Q: The target is GDP-mannose pyrophosphatase from Pseudomonadota: MRNPEDDHLYEATLSSETVFDGVVIKLFRDRIRLPDGSEGIREYIRHPGAVLIVAQLPDTRLLFVRQFRYALGRSVLELPAGRIDPGEAPGDCARRELLEETGYEARDWRPLGSIHTCVGYSDERIDVYLARELTEVGAEPDDGEFLEILSLTPDAAEQAARDGRVTDAKTLSALFLALPHLRG

The starting nanobody, numbered sequentially like the target, is: QVQLVETGGGLVQAGGSLRLSCAASGNTSRIAQMGWYRQAPGKQRELVAAISSSGRTNYADSVQGRFTISRDNAKNAVYLQMNSLTPEDTAVYFCNAVRLGRHSWYGAKTYWGQGTQVTVSS

Predicted structure:
Amino acid sequence: MRNPEDDHLYEATLSSETVFDGVVIKLFRDRIRLPDGSEGIREYIRHPGAVLIVAQLPDTRLLFVRQFRYALGRSVLELPAGRIDPGEAPGDCARRELLEETGYEARDWRPLGSIHTCVGYSDERIDVYLARELTEVGAEPDDGEFLEILSLTPDAAEQAARDGRVTDAKTLSALFLALPHLRG
Amino acid sequence: QVQLVETGGGLVQAGGSLRLSCAASGNTSRIAQMGWYRQAPGKQRELVAAISSSGRTNYADSVQGRFTISRDNAKNAVYLQMNSLTPEDTAVYFCNAVRLGRHSWYGAKTYWGQGTQVTVSS
């Protein structure tokens, strides 16, 4: 559905082509009409959506994961996150991902909103949740996925963000959304 | 874990046909691609054909027009119809599956079957 506020900014699709159909990434190239009537090109990636969980232990620490990010060639400190399966509601996905990655269940869930991680060339949307009243029940990581579980106090997490030990945009954004709830 | 089981290999005369089948079992959610590779003695394993979950196919030049790959998503099975076989098609044929990670959308893990021998005699 087209937002009327956007009429003067709208870019109409003239044609669409899949230019790379990879195992993981599907890349599209569209011809578009700009608001001044001229033509442009837009290259982009469609994403099925994901969730991210700010999971707070009873002692106030937040659960983090560390995993190797091949594109960066190093490990990255992140909040637990994962992609939504076809037909899965985001809230159900959040519960599943928390359990799979960290081995915890939570009895208290609060949606914190959504973020878009790279609007320039992807529609990737991440639904962010705050999870509290955690109980450890045992991790069941997915085959082929390896990660380290860590925990940080909210103050340590904020410091890690400010001193560059956390560089992952979705994690930084989620921490920003969660902080008013963590300090209250 | 994904387990792949190939069937349909065997001995066939040049000009003949064979149909390979491969079924995936175990944790088969998010299999984005299935396909066939082959390895002849003394050669590197090479792609023969691949098919995505949406049905988009890719073939090696050497088999284009002679081989047809198809996929049954409900059964997590892939099939390779091989027509007009020549002795150069003699190889062990391996089923392959590529499964996307849930934690990250950036990567995938590759699984291999044990292979089935195809021998084409003149």

A: Every structure and binding outcome here is computed, not measured.

Q: The first candidate makes R30Y and W105F. Binder Arg30 pairs with target Asp142, and Trp105 touches target His47, Ala50, Arg83 and Glu124. What happens?

A: Predicted binding is about the same, so the starting design remains the reference. Tyr30 shifts toward target Pro86, while Phe105 trades target His47 and Glu124 for Ala81, Gly82 and Lys170. Gains and losses may cancel.

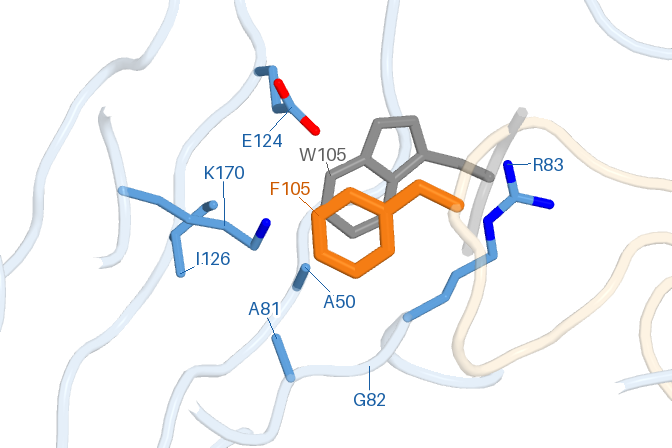
W105F (old side chain gray, new orange) is shown with target Ala50, Arg83 and Lys170 (blue). Here and below, any dashes link polar atoms that lie close in one sampled model; the discussion ignores those that don't recur across predictions.

Q: What about R56T? Arg56 forms a salt bridge with target Asp21.

A: The modelled interface holds level, and the reference stays. Thr56 hydrogen-bonds to the same aspartate, apparently an adequate substitute.

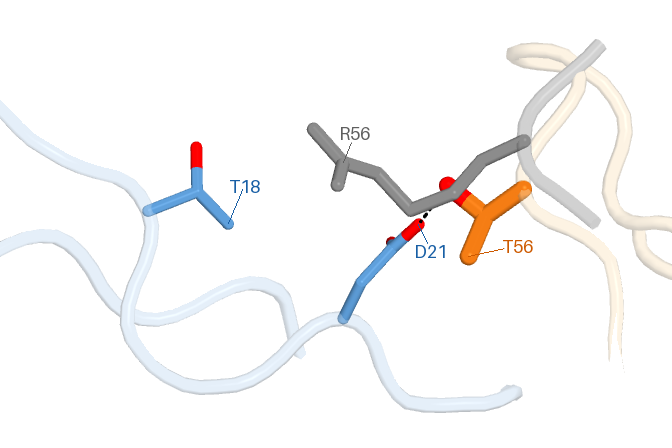
R56T is shown with target Thr18 and Asp21.

Q: And A32E, L100W and A108P? Leu100 rests against target Val23 and Val24; Ala108 grazes both, Ala32 only Val23.

A: This is predicted to impair binding severely. No reliable binding arrangement emerges, so contacts cannot explain the loss.

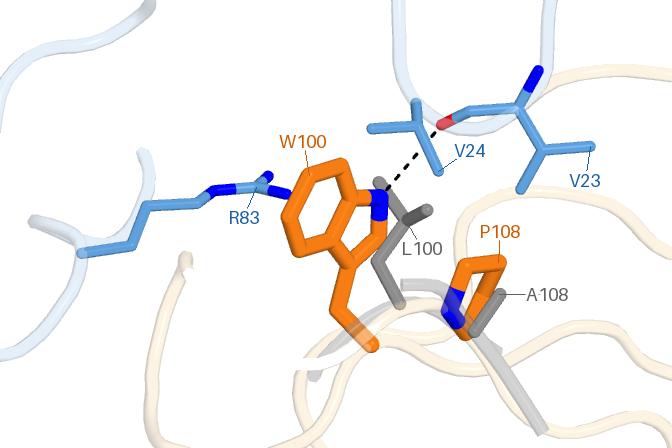
L100W and A108P appear with target Val23, Val24 and Arg83.

Q: Next come S104N and W105L. Ser104's backbone bonds to target Glu145, and Trp105 lies against target His47, Ala50, Arg83 and Glu124.

A: The modelled interface improves, making this the reference. Asn104 adds hydrogen bonding to target Arg69. Leu105 nestles among target Ala50, Ala81, Gly82 and Lys170, its backbone bonding to Arg83, while binder Tyr106 takes over target Glu124. The loop probably seats better, though neither change is isolated.

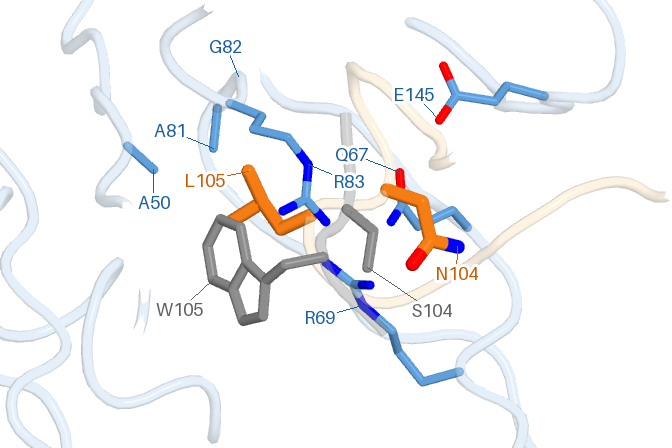
S104N and W105L appear with target Ala50, Arg69 and Arg83.

Q: How about L105I, Y106Q and Y111K? Leu105 occupies that pocket, while Tyr106 and Tyr111 hydrogen-bond to target Glu124 and Asp143, respectively.

A: A weaker binder is expected. Ile105 keeps only target Arg83, and both tyrosines' contacts disappear. Isoleucine's branching may fit poorly, and the flexible replacements may pack less well than rings.

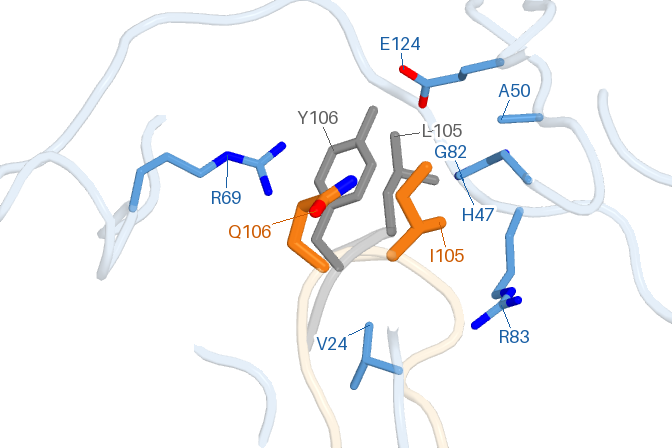
L105I and Y106Q appear with target His47, Arg83 and Glu124.

Q: And Y106K alone? Tyr106 touches target His47 and Glu124.

A: Predicted binding hardly moves, and the reference stands. Lys106 hydrogen-bonds to target Gln67 and the Phe68 backbone, perhaps offsetting the lost ring.

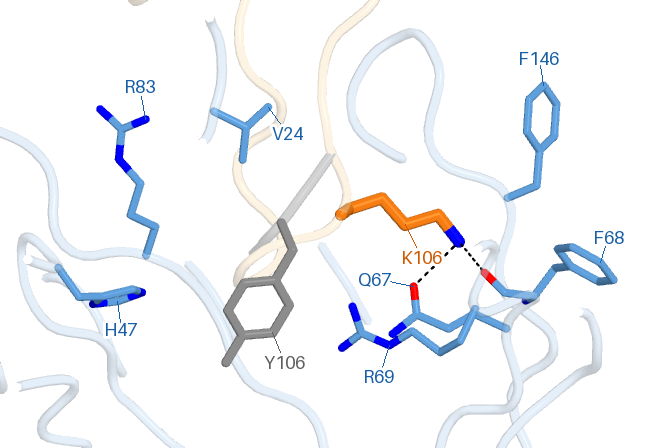
Y106K is shown with target His47, Gln67 and Phe68.

Q: What of R102N, L105K and Y111D? Arg102 pairs with target Asp85 and Glu100, Leu105 fills the pocket, and Tyr111 bonds to target Asp143.

A: The modelled interface deteriorates sharply, leaving no dependable placement. A buried lysine, or an aspartate facing target Asp143, could be costly, but that is conjecture.

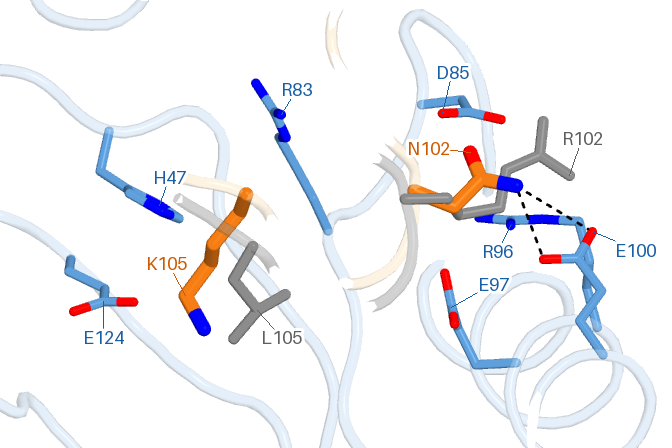
R102N and L105K appear with target Arg83, Asp85 and Glu100.

Q: What does V98D do? Val98 leans on target Val23.

A: It is predicted to boost binding and joins the reference. Asp98 still touches that valine, binder Tyr106 gains target Arg69, and binder Arg56 loses its salt bridge. These contacts do not clearly explain the gain.

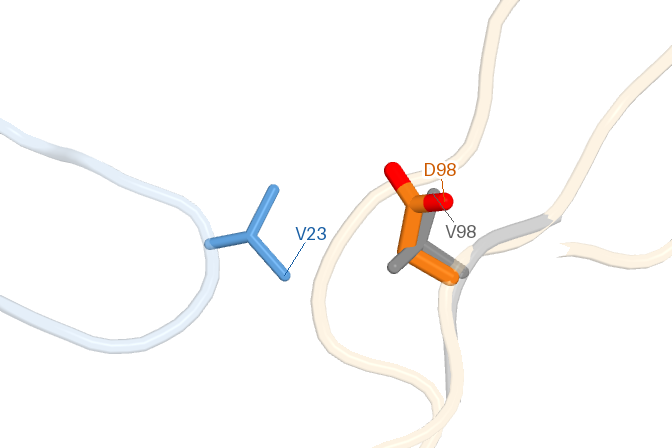
V98D is shown with target Val23.

Q: Next are S52T, R56T and G101L. Ser52 and Arg56 contact target Asp21, and Gly101 skims target Arg83, Asp142 and Glu145.

A: The modelled interaction gets stronger, and all three carry forward. Both threonines press against and hydrogen-bond to target Asp21, while Leu101 covers target Gly144 and Glu145. Since R56T alone was neutral earlier, added packing from the other changes may matter more.

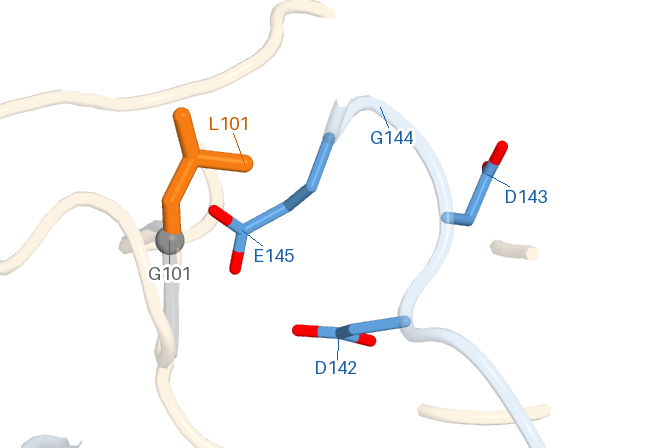
G101L is shown with target Gly144 and Glu145.

Q: And R99K, L100Y and L101Q? Arg99 pairs with target Asp142, Leu100 touches target Val24 and Arg83, and Leu101 meets target Gly144 and Glu145.

A: Together they are predicted to diminish binding. Tyr100 and Gln101 find hydrogen bonds to the target's backbone, but Lys99 has no lasting partner, and binder Leu105 loses some pocket contact. The polar gains apparently fail to compensate.

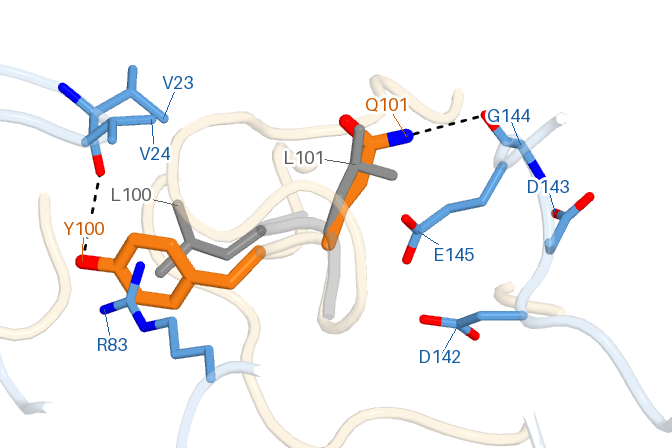
L100Y and L101Q appear with target Val23, Arg83 and Gly144.

Q: What about A32S, R102D and T110A? Ala32 touches target Val23, Arg102 pairs with target Asp85 and Glu100 beside Arg96, and Thr110 lacks a consistent contact.

A: This is expected to be a stronger binder and becomes the reference. Ser32 bonds to target Val23's backbone. Asp102 forms a salt bridge with target Arg96, and the loop gains hydrogen bonding to target Arg83. That plausibly outweighs the acids near Asp102 and the lost salt bridges from binder Arg30 and Arg99 to target Asp142, though no single change can be credited.

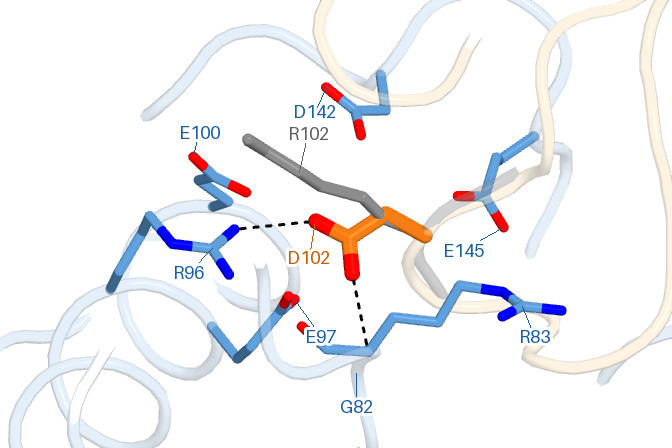
R102D is shown with target Arg83, Arg96 and Glu100.

Q: How do R30K, S54G and L100W fare? Arg30 now pairs with target Asp85, Ser54 bonds to target Asp21, and Leu100 touches target Val24 and Arg83.

A: The modelled interaction gets much weaker. Lys30 and Trp100 keep those partners, but Gly54 loses its own, and binder Leu101 and Asp102 lose hydrogen bonds to target Arg83. Tryptophan's bulk may displace the loop.

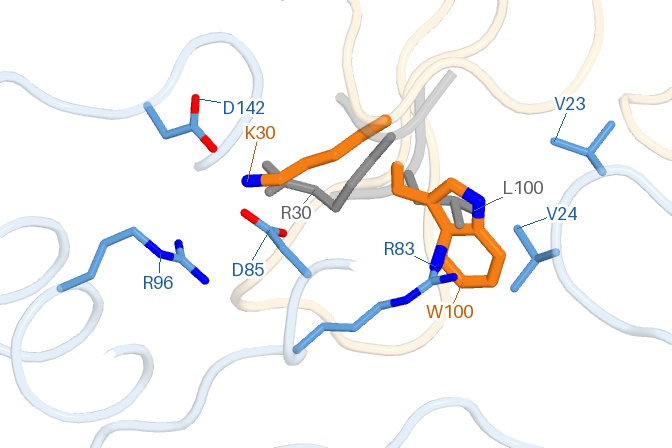
L100W and R30K appear with target Val24, Arg83 and Asp85.

Q: And G107N with A108P? Gly107 and Ala108 brush target Val24, the alanine also reaching Val23.

A: They are predicted to impair binding greatly. Pro108 lies against both valines and Asn107 finds no partner, while binder His103 loses bonds to target Ala81 and Glu101. A stiffer backbone may distort the loop.

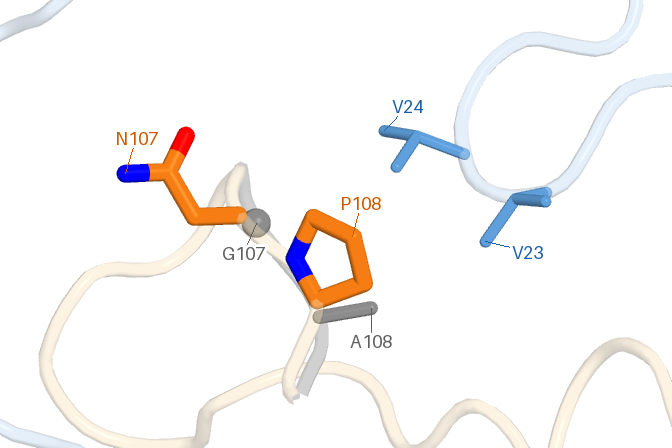
G107N and A108P appear with target Val23 and Val24.

Q: Next are D102R and L105S. Asp102 engages target Arg83 and Arg96, and Leu105 sits in the pocket.

A: The modelled interface deteriorates. Arg102 regains target Asp85 and Glu100 but faces the positive Arg96, and Ser105 retains only target Arg83. Serine is probably too small for the pocket.

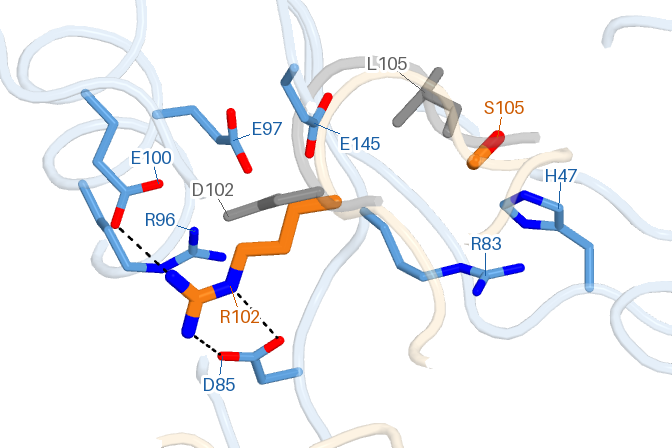
D102R and L105S appear with target Arg83, Asp85 and Arg96.

Q: What of D102Q and H103Y? Asp102 pairs with target Arg96, and His103 hydrogen-bonds to target Ala81, Glu97, Glu101 and Asp142.

A: This candidate is expected to bind more weakly. Gln102 bonds to target Asp85 but forfeits the salt bridge. Tyr103 lies among the acids without hydrogen-bonding to their side chains, suggesting histidine's compact, polar ring suits them better.

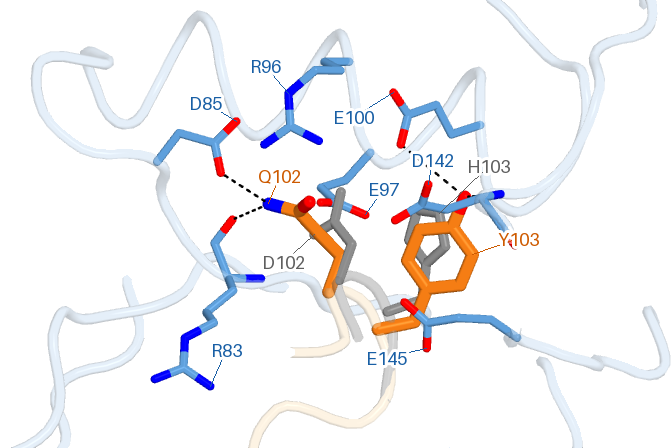
D102Q and H103Y appear with target Arg96, Glu97 and Asp142.

Q: And S54E, Y106S and A108V? Ser54 bonds to target Asp21, Tyr106 touches target His47, Arg69 and Glu124, and Ala108 grazes the target's valines.

A: A far weaker binder is expected. Glu54 turns to target Lys26, Ser106 loses contact, and Val108 meets target Val23. Repulsion from target Asp21 and the missing ring may both contribute.

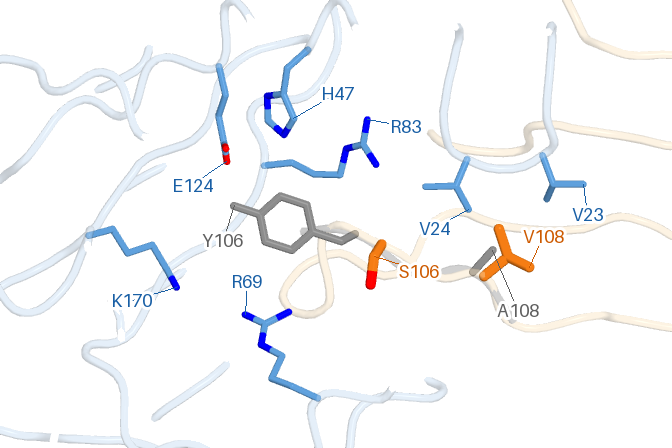
Y106S and A108V appear with target Val23, His47 and Glu124.

Q: What about S32A, D102R and L105W? Ser32 bonds to target Val23, Asp102 pairs with target Arg96, and Leu105 holds the pocket.

A: These reversions are predicted to diminish binding. Trp105 touches more of the target but lacks the backbone bond to Arg83, Ala32 loses its hydrogen bond, and Arg102 again faces a like charge. Broader contact evidently need not mean a better fit.

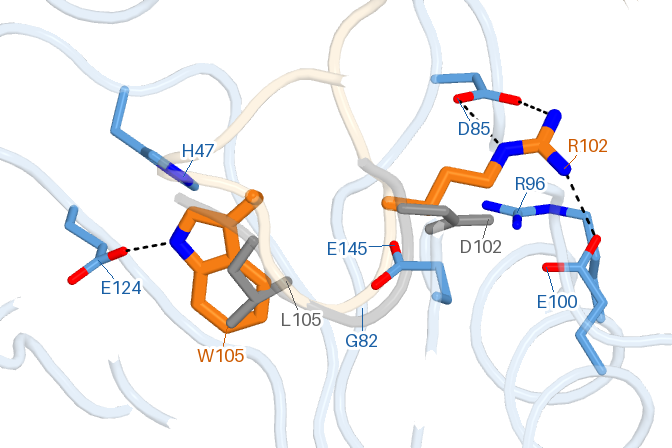
L105W and D102R appear with target His47, Arg96 and Glu124.

Q: Which design comes out best?

A: The reference carrying A32S, S52T, R56T, V98D, G101L, R102D, S104N, W105L and T110A has a confidently modelled interface and is predicted to bind far better than the start: QVQLVETGGGLVQAGGSLRLSCAASGNTSRISQMGWYRQAPGKQRELVAAITSSGTTNYADSVQGRFTISRDNAKNAVYLQMNSLTPEDTAVYFCNADRLLDHNLYGAKAYWGQGTQVTVSS

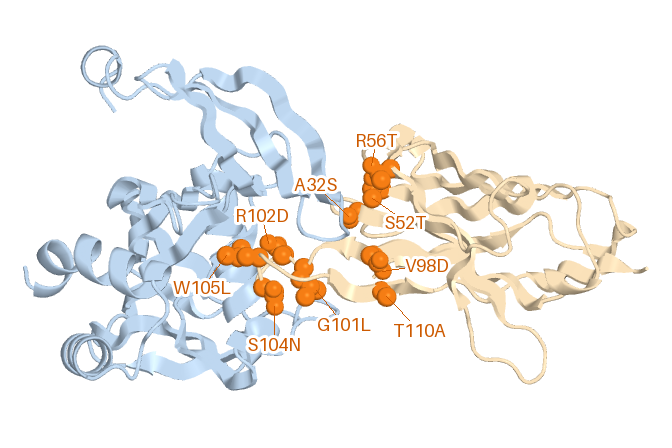
The final complex shows the target in pale blue and the binder in pale orange, with changed side chains as orange spheres.

Q: What does this target want from a binder?

A: The predictions favor an interface carried by the binder's CDR3 loop, with its backbone bonded to target Arg83 and Glu145. They favor leucines at binder positions 100, 101 and 105 for packing, Asp102 opposite target Arg96, His103 among the target's acids, and Asn104 reaching target Arg69. Binder Asp98 helps for unclear reasons, and position 106 accepts tyrosine or lysine. Elsewhere, small hydroxyl side chains suit binder positions 52, 54 and 56 around target Asp21, and 32 beside target Val23.

The predictions argue against aromatics at binder positions 100 and 103, isoleucine, serine or lysine at 105, larger residues at 107 and 108, and losing Ser54 or Tyr111. These cautions come from combined changes, so each remains an inference.